# Reading a nanobody interface on an NlpC/P60 protein

A tryptophan sits on a strand of the target, between a histidine and a serine-rich loop, its broad ring a distinctive landmark. The target is an NlpC/P60 domain-containing protein from Lactobacillaceae, possibly just one domain of it, and the binder is a nanobody. All structures and binding changes here are computed, not measured.

Target sequence: MTASQRTAIVNAALKYAGQDIPYVWGRKTPAGFDCSGLAAWVFNDAGLSLPSYTVSEEAYVSTTDVKTPADVITTAQPGDLLFWGDHGSSWHVAIYIGNGQYVAAPAPGYNVRVENVTTGFMPAFVGSYNA

Starting nanobody: QVQLVESGGGLVQAGGSLRLSCAASGSIGFIPRSGWYRQAPGKERELVAAIWDNGGKIYADSVKGRFTISRDNAKNTVYLQMNSLKPEDTAVYYCNFPMITDLGGELYPYNYWGKGTPVTVSS

The two are predicted to dock like this:
Amino acid sequence: MTASQRTAIVNAALKYAGQDIPYVWGRKTPAGFDCSGLAAWVFNDAGLSLPSYTVSEEAYVSTTDVKTPADVITTAQPGDLLFWGDHGSSWHVAIYIGNGQYVAAPAPGYNVRVENVTTGFMPAFVGSYNA
Amino acid sequence: QVQLVESGGGLVQAGGSLRLSCAASGSIGFIPRSGWYRQAPGKERELVAAIWDNGGKIYADSVKGRFTISRDNAKNTVYLQMNSLKPEDTAVYYCNFPMITDLGGELYPYNYWGKGTPVTVSS
Repeated sequence: MTASQRTAIVNAALKYAGQDIPYVWGRKTPAGFDCSGLAAWVFNDAGLSLPSYTVSEEAYVSTTDVKTPADVITTAQPGDLLFWGDHGSSWHVAIYIGNGQYVAAPAPGYNVRVENVTTGFMPAFVGSYNA
Repeated sequence: QVQLVESGGGLVQAGGSLRLSCAASGSIGFIPRSGWYRQAPGKERELVAAIWDNGGKIYADSVKGRFTISRDNAKNTVYLQMNSLKPEDTAVYYCNFPMITDLGGELYPYNYWGKGTPVTVSS
């Protein structure tokens, strides 16, 4: 991805984090998102093809495993994806926005929001989109 | 605390069927995906099938068309129907439930694994 594409992705992610958009499992639009639907919408809004399922999204990225929040900060660039779960069976995805932070549709009962990378909710790998 | 109870494994002739169950009990949070893995002796654990709450499913190529994953959300139970079993399906089968819980306004994932249920397919 270019620097301009990364900026567009981060700005779109932050825009949706500011709109009180609820988590709705299986939803893929700004009326409500699940985690992979948010990622797909943000990337498609930036003109980059990304499907709306976490496992399918793995096929569009080059991955690097991470173990600590510091690994994420040193490995990920803004606009990269963060994945939870094993390769080939991920169950959560979010958009990295830099400085140890990401935008996610986190779970039922929550809106799309900015979160910090923490050991208590630690992603398993970083995905850099293959432009 | 969460407990996983697996059942349905055993010895079966090639061409036969088994139905595995894995029930979660205790303080159940949000379970975004439920899955079955297997490990044969001397091999790495591999994904067999997974199901997401929206009904999305994946299968290992080696089991497509023979195995069916399903979930009963009311019972927090995931099933694996295994038909047309082959000797190469012999393994210990493990269920896996990542679970997100809310503690004091913060979300915490925990990755629960069953203890495993052996399946032996004789030729």

Numbering is sequential along each chain and follows no antibody scheme. Every substitution is in the binder, and each variant is compared with the baseline, the best design so far.

## CDR3

Problem: The starting design has no reliably modelled pose, so the contacts of its Pro109 are unknown. What does glycine in place of Pro109 do?

Solution: It is predicted to stabilize the complex greatly and becomes the baseline. A defined pose appears, with a hydrogen bond between the backbones of Gly109 and target Gly120. Proline has a constrained backbone and no amide hydrogen, so removing it probably allows this pairing.

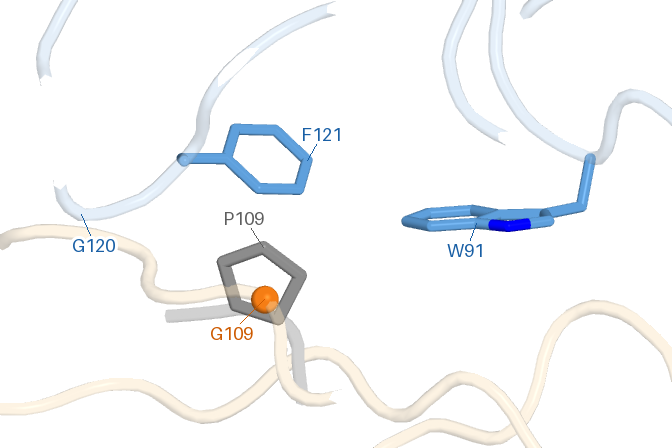
Glycine in place of Pro109 near target Trp91, Gly120 and Phe121, with the old side chain gray, the new one orange and target residues blue. In every panel, a dashed line is a polar contact in that particular model; the discussion ignores those that don't recur across predictions.

Problem: Binder Gly105 grazes target Arg113, while Leu107 rests against target Pro106 and Tyr110. What follows from leucine in place of Gly105 and valine in place of Leu107?

Solution: Binding is predicted to weaken sharply, and the pair is dropped. The model no longer settles on a pose. Added bulk at 105 or shorter reach at 107 could be responsible.

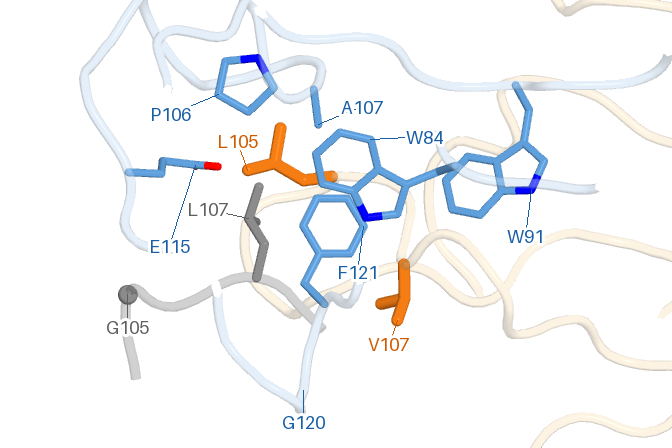
Leucine in place of Gly105 and valine in place of Leu107, laid onto the baseline pose near target Trp91, Pro106, Glu115 and Phe121.

Problem: Binder Pro98 lies against target Trp91. How does alanine in place of Pro98 fare?

Solution: This variant is predicted to destabilize the complex severely and is discarded. Again the pose becomes uncertain. The proline ring may both cover the tryptophan and shape the base of CDR3.

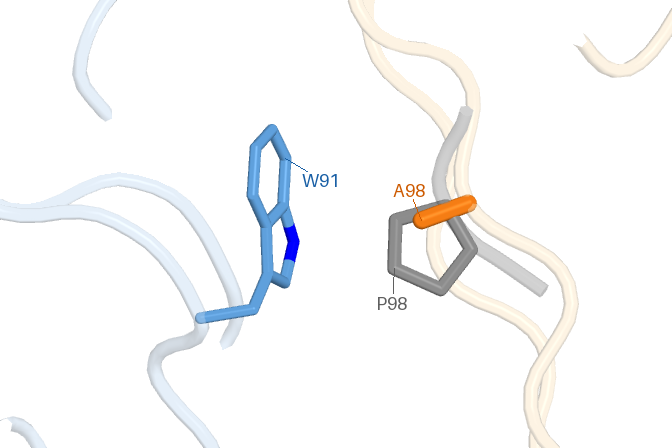
Alanine in place of Pro98, with target Trp91.

## The target's tyrosines and central tryptophan

Problem: Binder Gly56 in CDR2 just brushes target Tyr53, and Asp102 in CDR3 touches and hydrogen-bonds to target Tyr110. What about tyrosine in place of Gly56 with isoleucine in place of Asp102?

Solution: Together they are predicted to strengthen binding, and both join the baseline. Tyr56 packs against target Tyr53, while Ile102 keeps contact with target Tyr110 without the hydrogen bond. Covering these rings with nonpolar surface plausibly helps, though neither substitution can be credited alone.

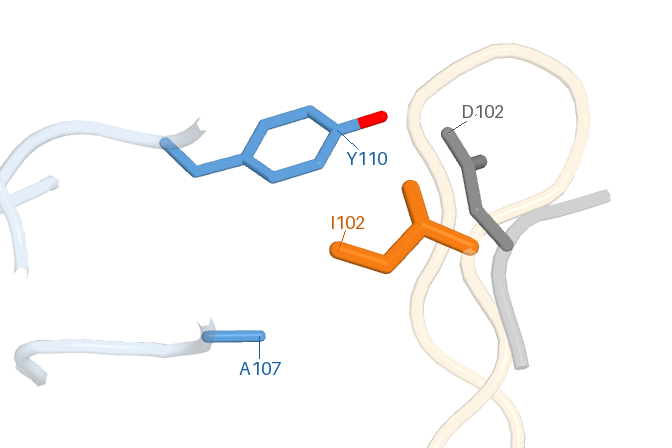
Isoleucine in place of Asp102, with target Ala107 and Tyr110.

Problem: In CDR1, Pro32 and Arg33 both touch target Trp91, and Arg33 also hydrogen-bonds to target Ser89, including its backbone. What happens with alanine in place of Pro32 and leucine in place of Arg33?

Solution: The pair is predicted to weaken binding greatly, so the baseline stands. Both new residues still touch target Trp91, joined by binder Trp52, but the bonds from position 33 to target Ser89 disappear. That loss, or a looser loop without proline, may be the cause.

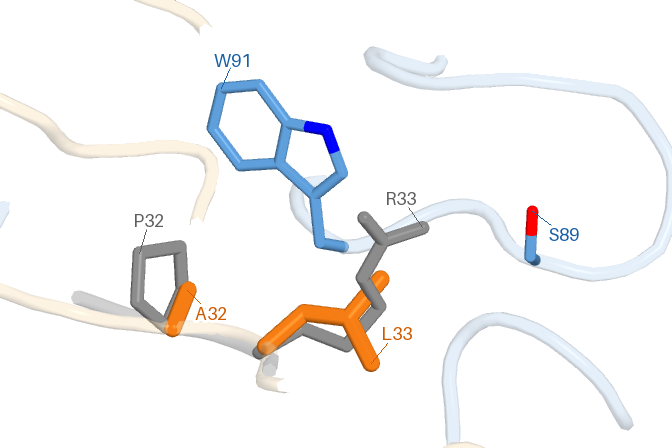
Alanine in place of Pro32 and leucine in place of Arg33, with target Ser89 and Trp91.

## CDR2

Problem: Binder Asn54 leans on target Tyr53, and Gly55 skims target Trp25. What is the effect of proline in place of Asn54 and aspartate in place of Gly55?

Solution: The variant is predicted to stabilize the complex and is carried forward. Neither new residue keeps a lasting contact with the target. Binder Phe30 and Arg71 now pack against target Trp25, while binder Asp53 loses hydrogen bonds to target Tyr23 and Trp25. The benefit seems indirect, perhaps from a reshaped loop.

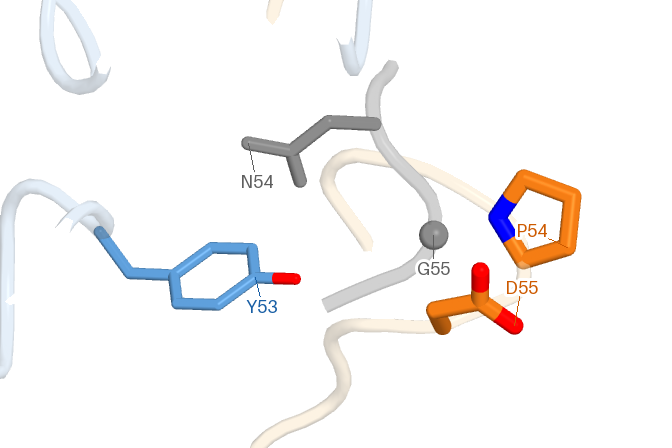
Proline in place of Asn54 and aspartate in place of Gly55 near target Tyr53, with the earlier binder laid onto the variant's pose.

Problem: Binder Tyr56 now spans target Tyr53 and Val55. How does isoleucine in place of Tyr56 compare?

Solution: It is predicted to weaken binding, and tyrosine stays. Ile56 meets target Tyr53 but misses Val55, suggesting that a broad ring covers this patch better.

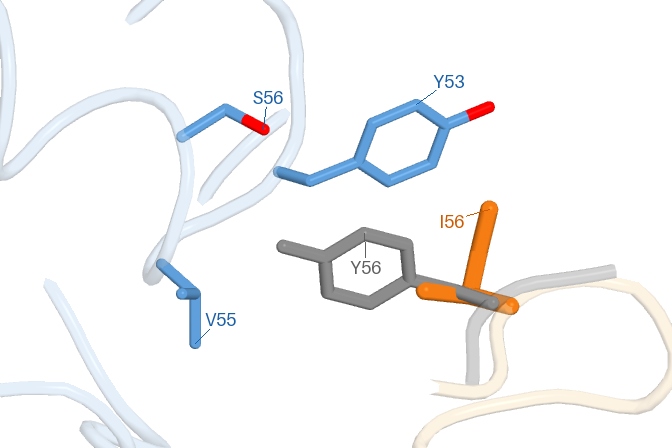
Isoleucine in place of Tyr56, with target Tyr53, Val55 and Ser56.

Problem: Binder Trp52 contacts target Val55, Ser89 and Ser90 and hydrogen-bonds to that Ser90's backbone. Tyr56 covers target Tyr53 and Val55. What does arginine in place of both Trp52 and Tyr56 do?

Solution: The substitutions are predicted to destabilize the complex heavily and are not kept. Both arginines touch target Tyr53, and Arg52 hydrogen-bonds to target Thr54. Binder Ile58 gains target Tyr53, and Leu107 gains target Glu115. Yet neither arginine reaches the valine or serines, and flexible, charged chains probably replace the aromatic packing poorly.

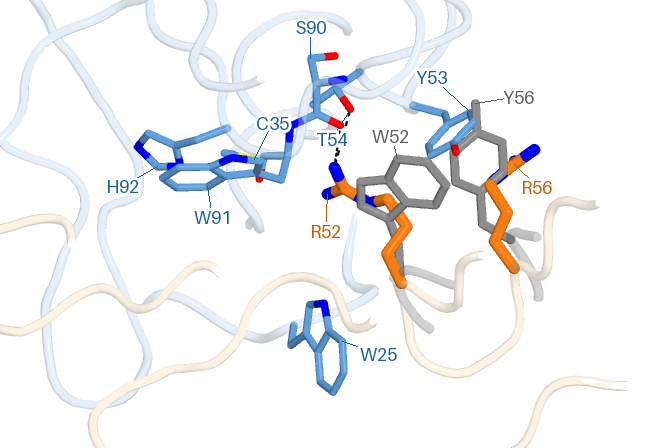
Arginine in place of Trp52 and Tyr56, with target Tyr53, Thr54, Ser90 and Trp91.

## Around the target's Trp91 and Gly120

Problem: Binder Pro32 sits against target Trp91. What comes of tyrosine in place of Pro32?

Solution: Binding is predicted to weaken greatly, so proline remains. Tyr32 touches target Trp91 and His92 and hydrogen-bonds to the backbone of target Pro106, but binder Ile100 loses target Trp91. The large ring may disturb neighbouring packing or the loop shape that proline sets.

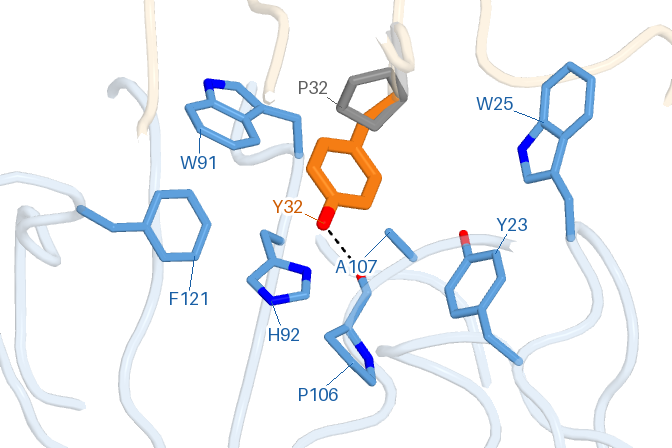
Tyrosine in place of Pro32, with target Trp91, His92 and Pro106.

Problem: Binder Tyr108 lies over target Gly120. What does phenylalanine in place of Tyr108 do?

Solution: Predicted binding is essentially unchanged, and the baseline keeps tyrosine. Phe108 makes the same contact, so the hydroxyl appears dispensable.

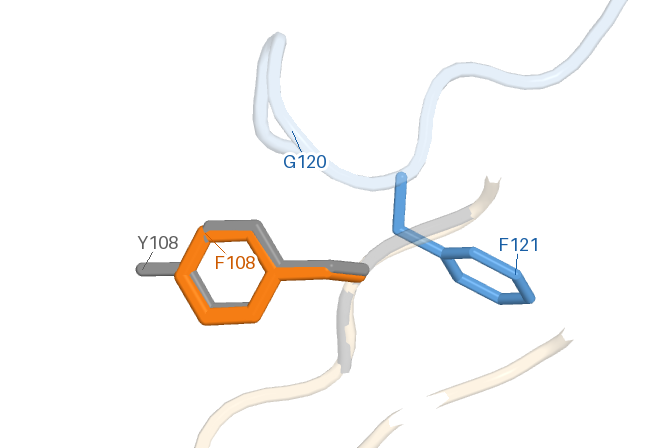
Phenylalanine in place of Tyr108, with target Gly120 and Phe121.

Problem: Binder Gly109 pairs its backbone with that of target Gly120. How does valine in place of Gly109 fare?

Solution: The complex is predicted to be about as stable as before, and glycine stays. Val109 retains the hydrogen bond and adds packing against target Trp91 and Phe121. At target Trp25, binder Asp53 gains a backbone hydrogen bond while Arg71 loses contact. Position 109 seems to need an available backbone more than glycine itself.

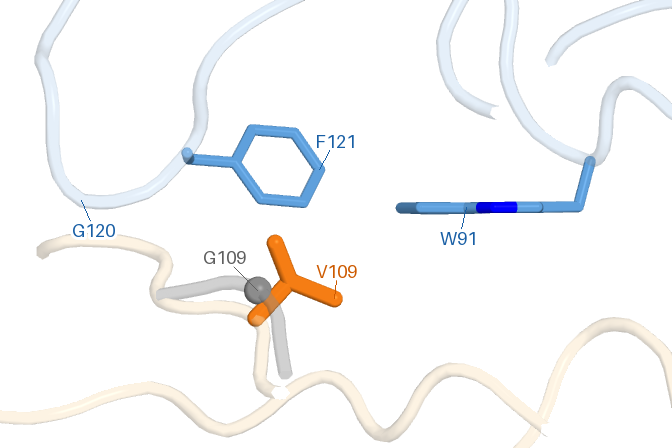
Valine in place of Gly109, with target Trp91, Gly120 and Phe121.

## CDR1 and CDR3 together

Problem: Binder Pro32 touches target Trp91, and Ile102 touches target Tyr110. What follows from leucine in place of Pro32 and valine in place of Ile102?

Solution: This pair is predicted to destabilize the complex strongly and is set aside. Both contacts persist, and binder Leu107 gains target Glu115, so the contacts do not explain the result. Losing proline's rigidity is one possibility.

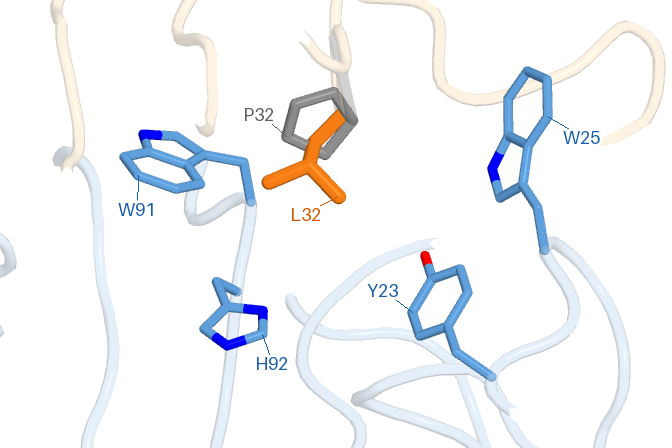
Leucine in place of Pro32, with target Tyr23, Trp25, Trp91 and His92.

Problem: Binder Phe30 nestles among target Tyr23, Trp25, Ala107 and Pro108, and the Gly105 backbone now hydrogen-bonds to target Arg113. What about tryptophan in place of Phe30 with tyrosine in place of Gly105?

Solution: They are predicted to weaken binding sharply, and neither is retained. Trp30 keeps the same partners, but Tyr105 loses the hydrogen bond and only grazes target Arg113. Binder Leu107 trades target Pro106 for Glu115. A side chain at 105 may distort the loop, although crowding by Trp30 remains possible.

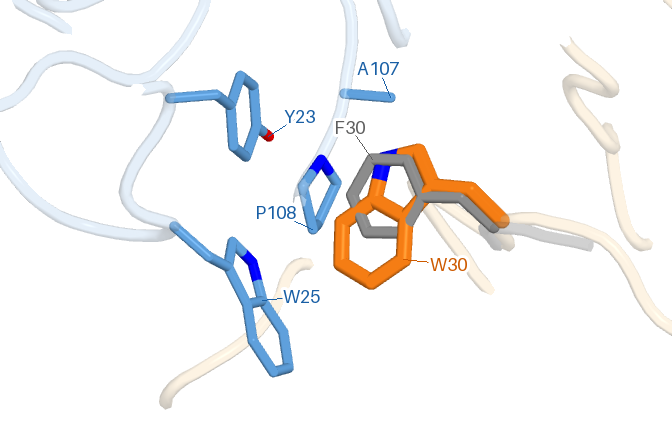
Tryptophan in place of Phe30, with target Tyr23, Trp25, Ala107 and Pro108.

Problem: In the current baseline, binder Arg33 and Pro98 each contact only target Trp91. What happens with threonine in place of Arg33 and isoleucine in place of Pro98?

Solution: The variant is predicted to destabilize the complex and is dropped. Both replacements touch target Trp91, but binder Pro32 no longer does. The branched side chains may upset the fit around that ring.

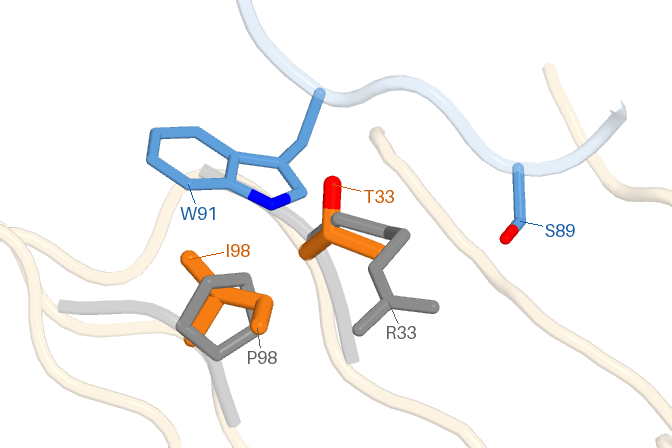
Threonine in place of Arg33 and isoleucine in place of Pro98, with target Ser89 and Trp91.

Problem: Binder Arg33 lies along target Trp91. What does tyrosine in place of Arg33 do?

Solution: It is predicted to weaken binding, so arginine stays. Tyr33 touches target Ser89 and Trp91, and binder Leu107 gains target Glu115. These added contacts leave the result unexplained, though arginine's positive charge may suit the tryptophan ring.

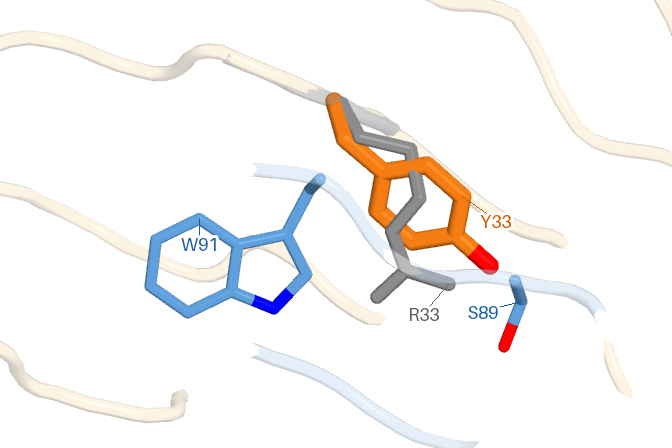
Tyrosine in place of Arg33, with target Ser89 and Trp91.

## What this target wants

The best design carries Pro54, Asp55, Tyr56, Ile102 and Gly109. It has a confidently modelled interface and is predicted to bind far more strongly than the starting nanobody.

Final nanobody: QVQLVESGGGLVQAGGSLRLSCAASGSIGFIPRSGWYRQAPGKERELVAAIWDPDYKIYADSVKGRFTISRDNAKNTVYLQMNSLKPEDTAVYYCNFPMITILGGELYGYNYWGKGTPVTVSS

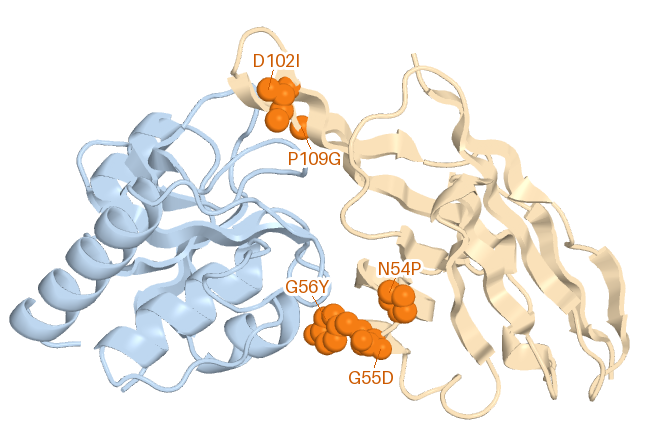
The whole final complex, with the target pale blue, the binder pale orange and side chains that differ from the start as orange spheres.

The predictions favor surrounding target Trp91 with binder Pro32, Arg33, Pro98 and Ile100. They also favor aromatic side chains on the neighbouring patches: Phe30 by target Tyr23 and Trp25, Trp52 by target Val55 and the serine loop, and Tyr56 across target Tyr53 and Val55. Binder Pro54 and Asp55 are favored as a pair despite making no steady contact.

In CDR3, the favored design sets nonpolar Ile102 against target Tyr110 and Leu107 against target Pro106 and Phe121. It keeps Gly105, whose backbone bonds to target Arg113. Tyrosine or phenylalanine serves at 108, and glycine or valine at 109, where the backbone pairs with target Gly120.

The predictions argue against proline at 109 and against replacing Pro32, Arg33 or Pro98. They also disfavor bulk at 105 and arginines at 52 and 56, though these were tested only in paired substitutions. Extra contacts alone are a poor guide here: preserving loop shape and the packing around target Trp91 appears to matter more.